# Redesigning a nanobody against an Aquimarina metalloprotease, one replacement at a time

The target is a matrixin family metalloprotease from Aquimarina, and the sequence shown may be one domain of it.

Target sequence: MKKLLLIISILSFLSCSSEEDHSPENIMDMIFVENPERTVKVNIIYVESQDSSDKSSYNLDEKEFINYLNGYYFHRLGIGLEIDESKKLINDELYDLTDNQGSEPSTFFTQSQETYDKDKINIYIIKRSNIRGIAGMGRSQRVLLTDEHLFTSTSPHEIGHALGLFHTHETGNIMSTEEKALRQSFNKEQEEKIKKRIDQINLGS

Starting nanobody, numbered sequentially along the chain: QVQLQESGGGLVQAGGSLRLSCAASGSLSSFYRFGWYRQAPGKQREFVAISIGAGTFYAGSVKGRFTISRDNAKNTVYLQMNSLEPEDTAVYYCNVQDRRGEYWGQGTQVTVSA

A model of the two together, with the target as the first chain:
């Protein structure tokens, strides 16, 4: 039997709870579990240009990012993401990724090999994307995210892909291709698939 | 369709403060995510702050200096900016999200002089 210990972060208590009776549905409350049943390590890889004059300054607070992911999407499943390493990858092709008629995933796989760690989820952050309508990519323990979309539903969506999930049409589902603004949760089948994948990742360590 | 109007930008000396406002045409209480982004000339738009439910999150360069908040009675989202630095110079954009979509304002200029 899984135990879910609900811990509301200090940041979330600033709201007056007595007035929440008149607020919209409280779907996006943060939930933290003290000892998640499963954990998986995450590397953050900042993609930089080889041209020093074009060097980006990434502005991410990694603790804020991991708390966002865990608090809204993963701790409620009994899964804890833990940042292990932060690295740089100097790679012009990823840094200035362009629309390549569907070859973008192959480019990502090829150009991420230097920093790929099979025992972790590898999150690559680029400053921008020239790909129309794409805020990120995920597959095979690799996630590519644009800086501007880190604190959106794109992040858990691409992590879902990296952990073996496919698209669905279920409204409100993180993996839905419909109405991205409504993405809030994984379903139970997806939860079990994610957990099995995390167990495989951890076993191979 | 939701309309957003930012205001409160302007010219301020380093070390000063500004409060940005984002007035929404619809009920703010129907939004579950609202935030601020900024774009300096010649640079990519970058994350500044978001509020999701009771949680708030900040970019590393502004944490401790900026505070996102809202007033549901006024249908307004705020960004309180303290201890401003020249590097904070940018156009600031309000962003809100409800069950139907994501909405952006037109932006307000903030200029911080040395």
């Amino acid at each position: 039997m899984k135990k879910l210990l609900l811990i509301i972060s200090i940041l979330s208590f600033l709201s007056c709870s007595s007035e929440e009776d008149h607020s919209p549905e409280n779907i996006m409350d943060m939930i933290f579990v003290e000892n998640p049943e499963r954990t998986v390590k995450v590397n953050i890889i900042y993609v930089e240009s080889q041209d020093s004059s074009d060097k980006s300054s990434y502005n991410l607070d990694e603790k804020e990012f991991i708390n966002y992911l865990n608090g809204y999407y993963f701790h409620r499943l009994g899964i804890g993401l833990e940042i292990d390493e932060s690295k740089k990858l100097i790679n012009d092709e990823l840094y200035d990724l362009t629309d390549n008629q569907g070859s973008e995933p192959s480019t990502f796989f090829t150009q991420s090999q230097e920093t790929y760690d099979k025992d972790k989820i590898n999150i690559y952050i680029i400053k921008r994307s020239n790909i129309r309508g794409i805020a990120g990519m995920g597959r095979s323990q690799r996630v590519l995210l644009t800086d501007e979309h880190l604190f959106t539903s794109t992040s858990p969506h691409e992590i879902g892909h990296a952990l073996g999930l496919f698209h669905t049409h279920e409204t409100g589902n993180i993996m839905s291709t419909e109405e991205k603004a409504l993405r809030q949760s994984f379903n139970k089948e997806q939860e079990e698939k994610i957990k099995k994948r995390i167990d495989q990742i951890n076993l191979g360590s | 369709q939701v309309q957003l109007q930012e205001s409160g930008g302007g010219l301020v000396q380093a070390g000063g403060s500004l409060r940005l406002s984002c007035a929404a045409s619809g009920s703010l209480s129907s939004f579950y995510r609202f935030g601020w982004y900024r774009q300096a000339p010649g640079k990519q738009r970058e994350f500044v702050a978001i509020s999701i439910g009771a949680g708030t999150f900040y970019a590393g360069s502004v944490k401790g200096r900026f505070t996102i908040s809202r007033d549901n009675a006024k249908n307004t989202v705020y960004l309180q900016m303290n201890s401003l630095e020249p590097e904070d110079t940018a156009v600031y954009y309000c962003n809100v999200q409800d069950r139907r979509g994501e909405y952006w304002g037109q932006g307000t200029q903030v200029t911080v002089s040395a």

All structures and binding effects described here are inferred by computation; none has been observed in an experiment.

## F57K

The first mutant replaces F57, in CDR2 of the nanobody, with lysine. Computed binding goes down sharply, so the starting design remains the baseline. In that design, F57 sits among the target's M30, E64, N67, Y68, Y72 and F151, touching all six. With K57 the model no longer settles on a trustworthy pose, so there are no new contacts to read. A likely reason is that a charged, flexible chain cannot replace an aromatic ring in largely hydrophobic surroundings, even with the acidic E64 nearby.

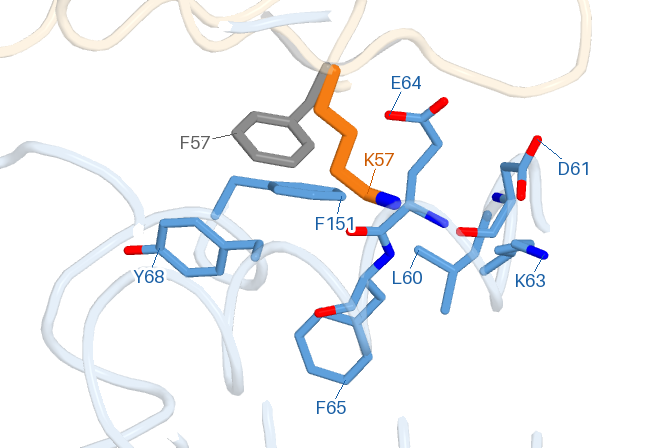
F57K, laid onto the earlier design's pose, near the target's E64, Y68 and F151, with the old side chain in gray, the new one in orange and target residues in blue. In every panel, a dashed line is a polar contact in that particular model; the discussion ignores those that don't recur across predictions.

## Y32N and R99T

This mutant carries two replacements: Y32N in CDR1 and R99T in CDR3. Predicted affinity hardly moves, and the baseline stays as it was. Y32 packs against the target's M28 and A181, and its side chain hydrogen-bonds to the backbone of A181. N32 keeps the hydrogen bond but loses the packing, as might be expected of a smaller, more polar side chain. T99 still touches L182, as R99 did. The pose also shifts, and the binder's R33 gains a hydrogen bond to Y73, so the separate effects can't be untangled.

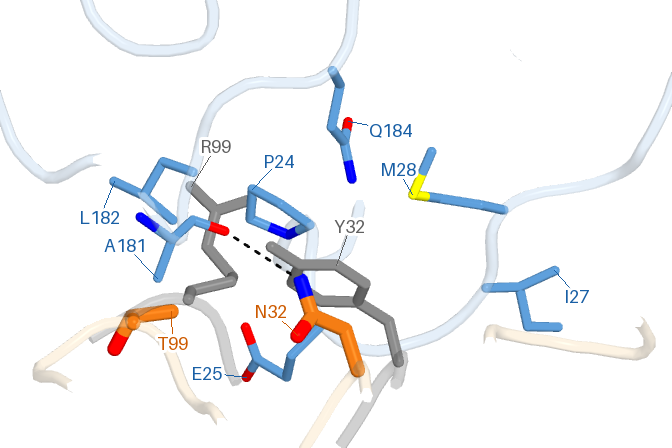
Y32N and R99T beside the target's M28, A181 and L182.

## G101A

Here G101, in CDR3, becomes alanine. The modelled interaction gets weaker, and the baseline is kept. G101 makes only slight contact with the target's A181, and A101 makes none that lasts. Elsewhere, the side chain of R33 loses its hydrogen bond to the backbone of F151, while Q44 gains one to the backbone of R128. Alanine allows the backbone less freedom than glycine does, which may be why even one extra methyl group is unwelcome in this loop.

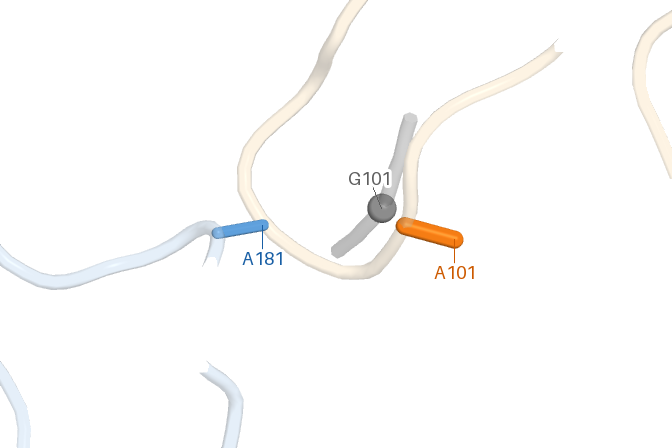
G101A next to the target's A181.

## A59Q

This mutant exchanges A59, at the end of CDR2, for glutamine. Computed binding goes up, and A59Q becomes the new baseline. A59 only grazes the target's N59, whereas Q59 packs against it. The longer side chain offers this polar neighbor more surface, a plausible source of the gain. One change looks less helpful: the binder's E46 now lies close to D147, and two negative charges normally repel.

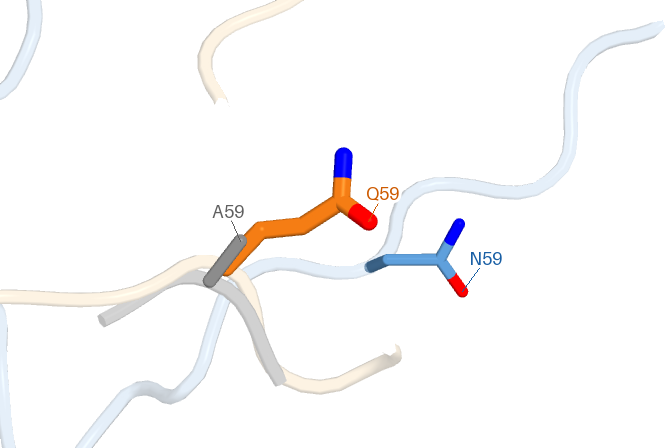
A59Q facing the target's N59.

## I52K

I52, in CDR2, is replaced with lysine. Predicted affinity decreases, so A59Q remains the baseline. I52 packs on the target's Y68 and Y72, and its backbone hydrogen-bonds to Y72. K52 keeps that backbone bond and the packing on Y72, and adds a hydrogen bond to Y73, but it loses Y68. In this version of the binder, the new polar contact apparently doesn't repay the lost hydrophobic one.

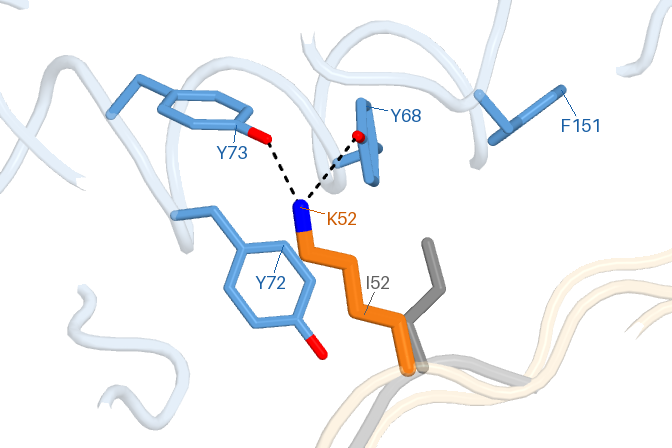
I52K among the target's Y68, Y72 and Y73.

## G53Y

The next replacement puts tyrosine at G53, also in CDR2. The modelled interaction gets much weaker, and the baseline is unchanged. G53 has no side chain and makes only a faint contact with the target's I27. Once tyrosine is there, the predicted complex is too uncertain to interpret. The simplest inference is one of size: a large ring has to go where there was almost nothing before.

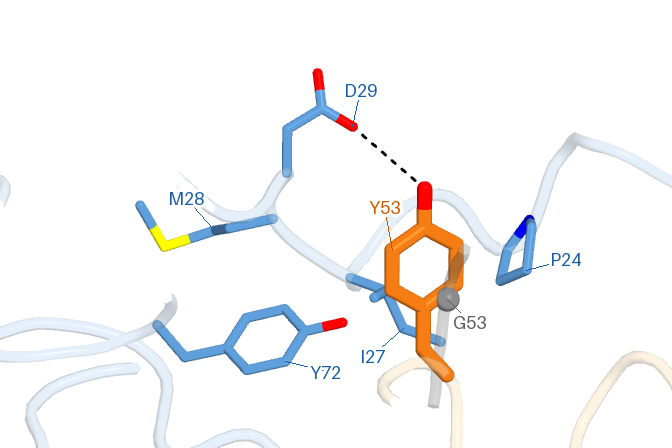
G53Y near the target's I27, M28 and Y72.

## Y32V and Q97E

Two replacements arrive together, Y32V in CDR1 and Q97E in CDR3. Computed binding goes up, and this double mutant becomes the baseline, with Q59 still in place. Y32 packs on the target's A181 and L182; V32 packs on I27 and A181. A compact hydrophobic side chain suits such neighbors, though the model can't say how much of the gain is valine's. E97 packs on A181 just as Q97 did. Around them, R33 trades its hydrogen bond to the backbone of F151 for packing on T152, F57 lets go of M30, and E46 no longer crowds D147.

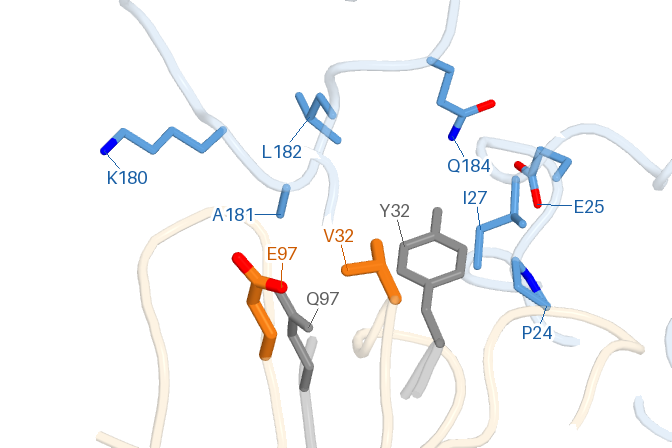
Y32V and Q97E beside the target's I27, A181 and L182.

## G53H and F57W

This mutant combines G53H and F57W, both in CDR2. Predicted affinity decreases severely, and the baseline holds. Before the change, G53 lightly touches the target's I27 and Y72, while F57 packs on E64, Y68, Y72 and F151. Afterward, neither new residue has a dependable position. Both side chains are bulkier than the ones they replace, so crowding is a reasonable suspicion, but the pair doesn't show which one does the harm.

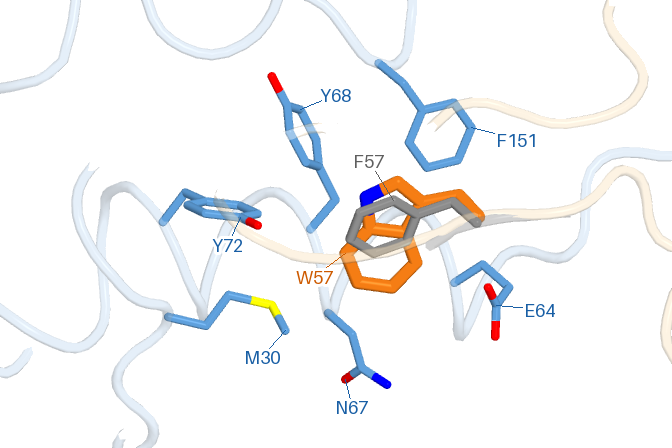
F57W, laid onto the earlier design's pose, among the target's E64, Y68, Y72 and F151.

## Q59A

Here Q59 goes back to alanine in the current baseline. Computed binding stays about level, and the baseline keeps its glutamine. A59 loses most of the contact with the target's N59, but the neighborhood compensates: S61 hydrogen-bonds to N59 through both its backbone and its side chain, and F57 regains M30. Glutamine helped in the earlier design, yet it seems to matter less in this one, perhaps because other residues can take over its polar neighbor.

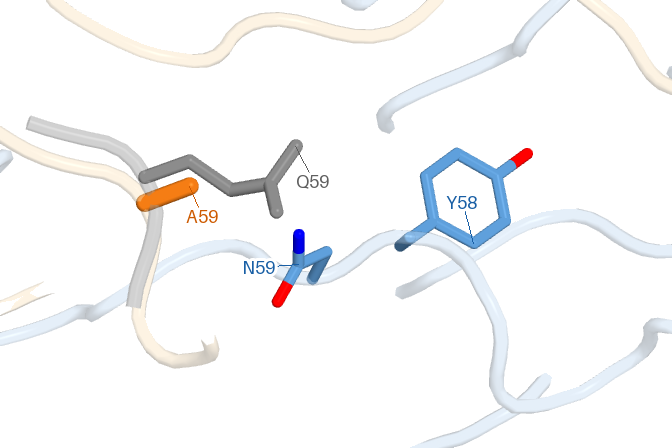
Q59A near the target's Y58 and N59.

## F57P

F57 is tested again, this time as proline. The modelled interaction becomes far weaker, and the baseline does not change. F57 was packing on the target's E64, Y68, Y72 and F151, and with P57 the model has no reliable arrangement to offer. Proline is smaller, lacks the aromatic ring and stiffens the backbone, and any of these could contribute.

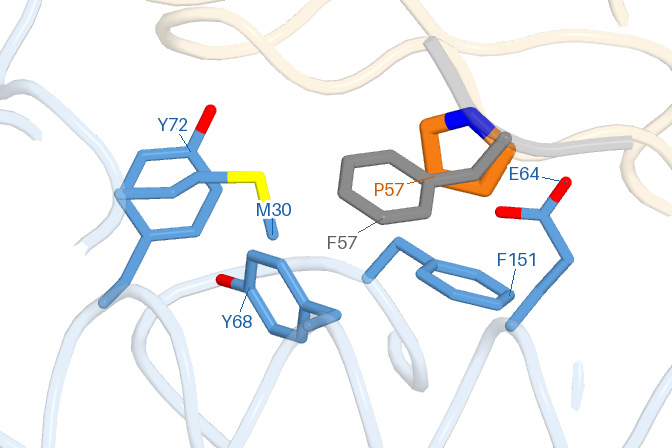
F57P facing the target's E64, Y68, Y72 and F151.

## F31D and G55S

This pair joins F31D in CDR1 with G55S in CDR2. Predicted affinity falls heavily, and the baseline stands. F31 only brushes the target's I27, while the backbone of G55 hydrogen-bonds to Y72. Neither contact can be followed into the mutant, whose pose is not credible. Aspartate's negative charge is a poor match for a hydrophobic neighbor such as I27, but the combination leaves the blame undivided.

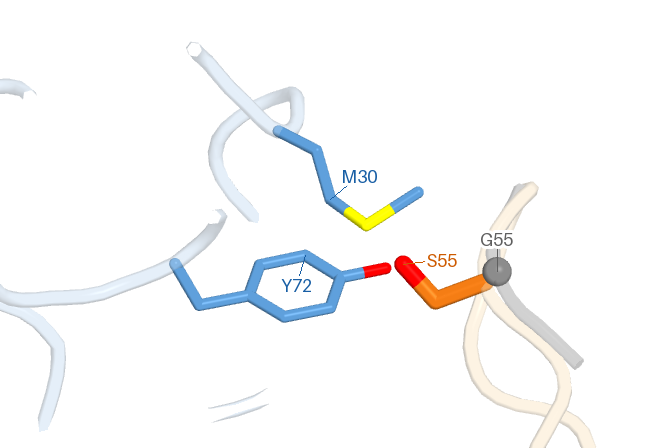
G55S, laid onto the earlier design's pose, near the target's M30 and Y72.

## R33Q and R99K

Two arginines are replaced at once: R33Q in CDR1 and R99K in CDR3. Computed binding drops steeply, and the baseline is retained. R33 packs on the target's T152; R99 forms a salt bridge with E179 and packs on L182. In the mutant, the model can't place either new side chain with any assurance. Lysine preserves the positive charge at 99 and glutamine removes it at 33, but with both changed together the contacts don't reveal which matters more.

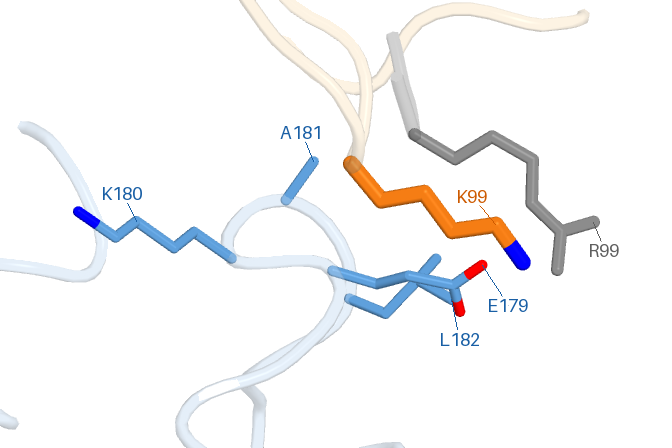
R99K, laid onto the earlier design's pose, near the target's E179 and L182.

## I52K and A54E

I52K returns, now accompanied by A54E, also in CDR2. The modelled interaction gets stronger, and this mutant is the new baseline. I52 packs on the target's Y68 and F151; K52 packs on I27 and Y72 instead, and its backbone keeps the hydrogen bond to Y72. A54 had packed on I10, while E54 sits near D29, a pairing of like charges that would normally be unfavorable. The contacts therefore don't fully explain the gain. They do show that lysine, whose long chain is partly hydrophobic, can find packing partners here.

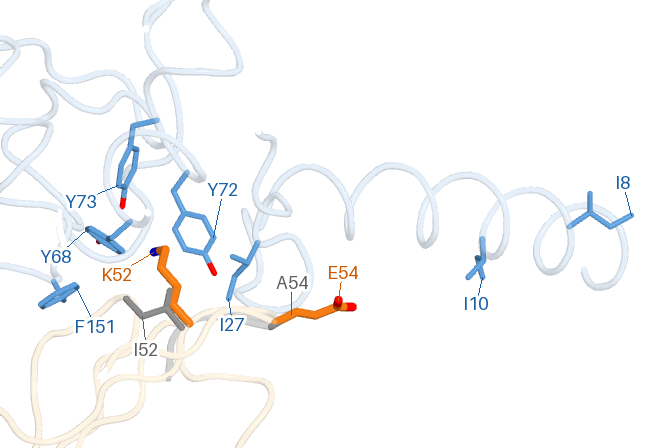
I52K and A54E near the target's I10, I27, Y68 and Y72.

## S30A

S30, in CDR1, becomes alanine. Predicted affinity is essentially unchanged, and the baseline keeps its serine. S30 lightly touches the target's P24, and A30 lightly touches P24 and E25. Q44 also picks up packing on R128. The two side chains are close in size and the contact is thin either way, which probably explains why so little happens.

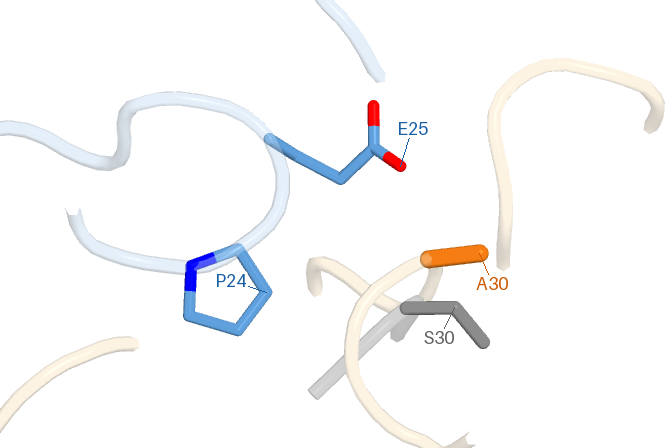
S30A next to the target's P24 and E25.

## G55S

G55S now appears on its own. Computed binding goes down, so the baseline remains. The backbone of G55 hydrogen-bonds to the target's Y72; S55 loses that bond and packs on M30 instead. The backbone of the binder's Y58 also gives up its hydrogen bond to E64. Glycine is the smallest and most flexible residue, and adding a side chain may be enough to disturb this closely fitted stretch.

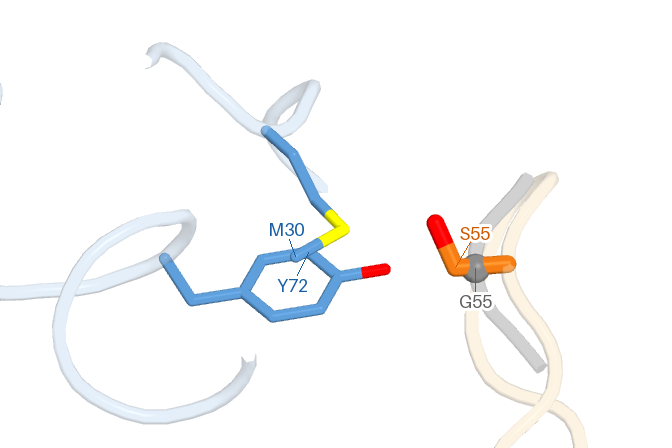
G55S between the target's M30 and Y72.

## K52I and E97Q

This mutant returns two positions to their starting residues, K52I in CDR2 and E97Q in CDR3. The modelled interaction gets weaker, and the baseline keeps lysine and glutamate. I52 holds on to Y72 but loses the target's I27, while Q97 packs on A181 just as E97 did. R33 also loses T152, and the backbone of Y58 loses its hydrogen bond to E64. The shorter isoleucine may simply reach less of the target, though the change at 97 could share responsibility.

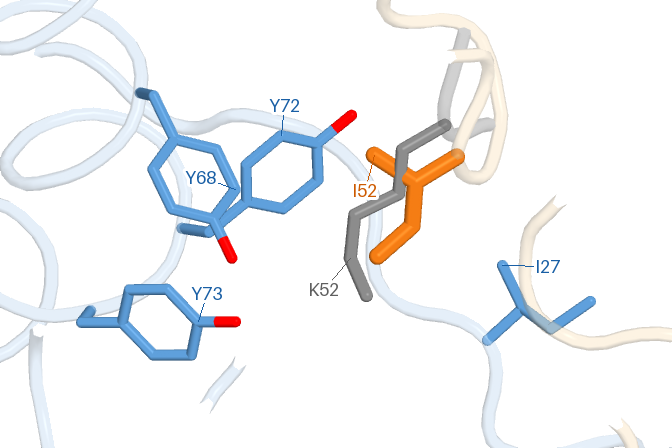
K52I beside the target's I27, Y68 and Y72.

## K52Y and E54V

The last mutant places tyrosine at 52 and valine at 54. Predicted affinity plunges, and the baseline survives. On paper the new contacts look generous: Y52 packs on the target's M28, Y68 and Y72 and hydrogen-bonds to Y73, while V54 packs on D29 and its backbone bonds to M28 and Y72. But the pose shifts, V32 loses I27, and the backbone of Y58 loses E64. The listed contacts alone don't account for so large a fall.

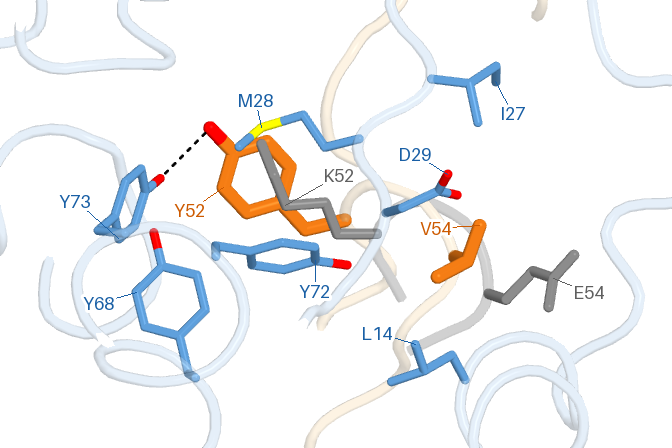
K52Y and E54V near the target's M28, D29, Y68 and Y72.

## The design that comes out ahead

The best design overall is the I52K and A54E mutant, which also carries A59Q, Y32V and Q97E. Its predicted binding is far better than the starting design's, and its modelled interface is confident.

Final nanobody: QVQLQESGGGLVQAGGSLRLSCAASGSLSSFVRFGWYRQAPGKQREFVAISKGEGTFYQGSVKGRFTISRDNAKNTVYLQMNSLEPEDTAVYYCNVEDRRGEYWGQGTQVTVSA

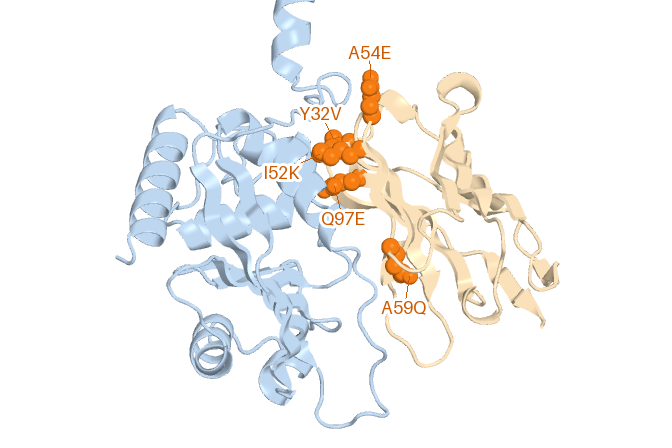
The whole final complex, with the target in pale blue, the binder in pale orange and the side chains that differ from the start as orange spheres.

## What this target wants from a binder

The predictions favor a CDR2 built around F57, whose ring packs into the group formed by the target's M30, E64, Y68, Y72 and F151. Lysine and proline each fail badly there, as does tryptophan, though it was tried only alongside G53H. The glycines nearby deserve equal care. G53 has tolerated no larger side chain, and G55 is best left alone, since serine costs predicted binding even by itself. In CDR3, G101 is also better kept.

Position 52 depends on its surroundings. Lysine is unfavorable in an earlier design but part of a gain when it arrives with E54, and tyrosine paired with V54 does poorly. In CDR1, the favored residue at 32 is a compact hydrophobic one, valine, facing I27 and A181, though it was tested only together with E97. Glutamine at 59 is useful early and close to neutral later, and position 30 seems indifferent.

Charge matters at the edges. In the final model, R45 pairs with the target's E148, E46 with K127, K63 with D61 and E64, and R99 with E179. The first three were never varied, so keeping them is a sensible precaution rather than a tested rule. R33 and R99 are best not changed together. Above all, a longer list of contacts is no guarantee: the predictions favor replacements that leave the CDR2 arrangement intact over those that add contacts by shifting the pose.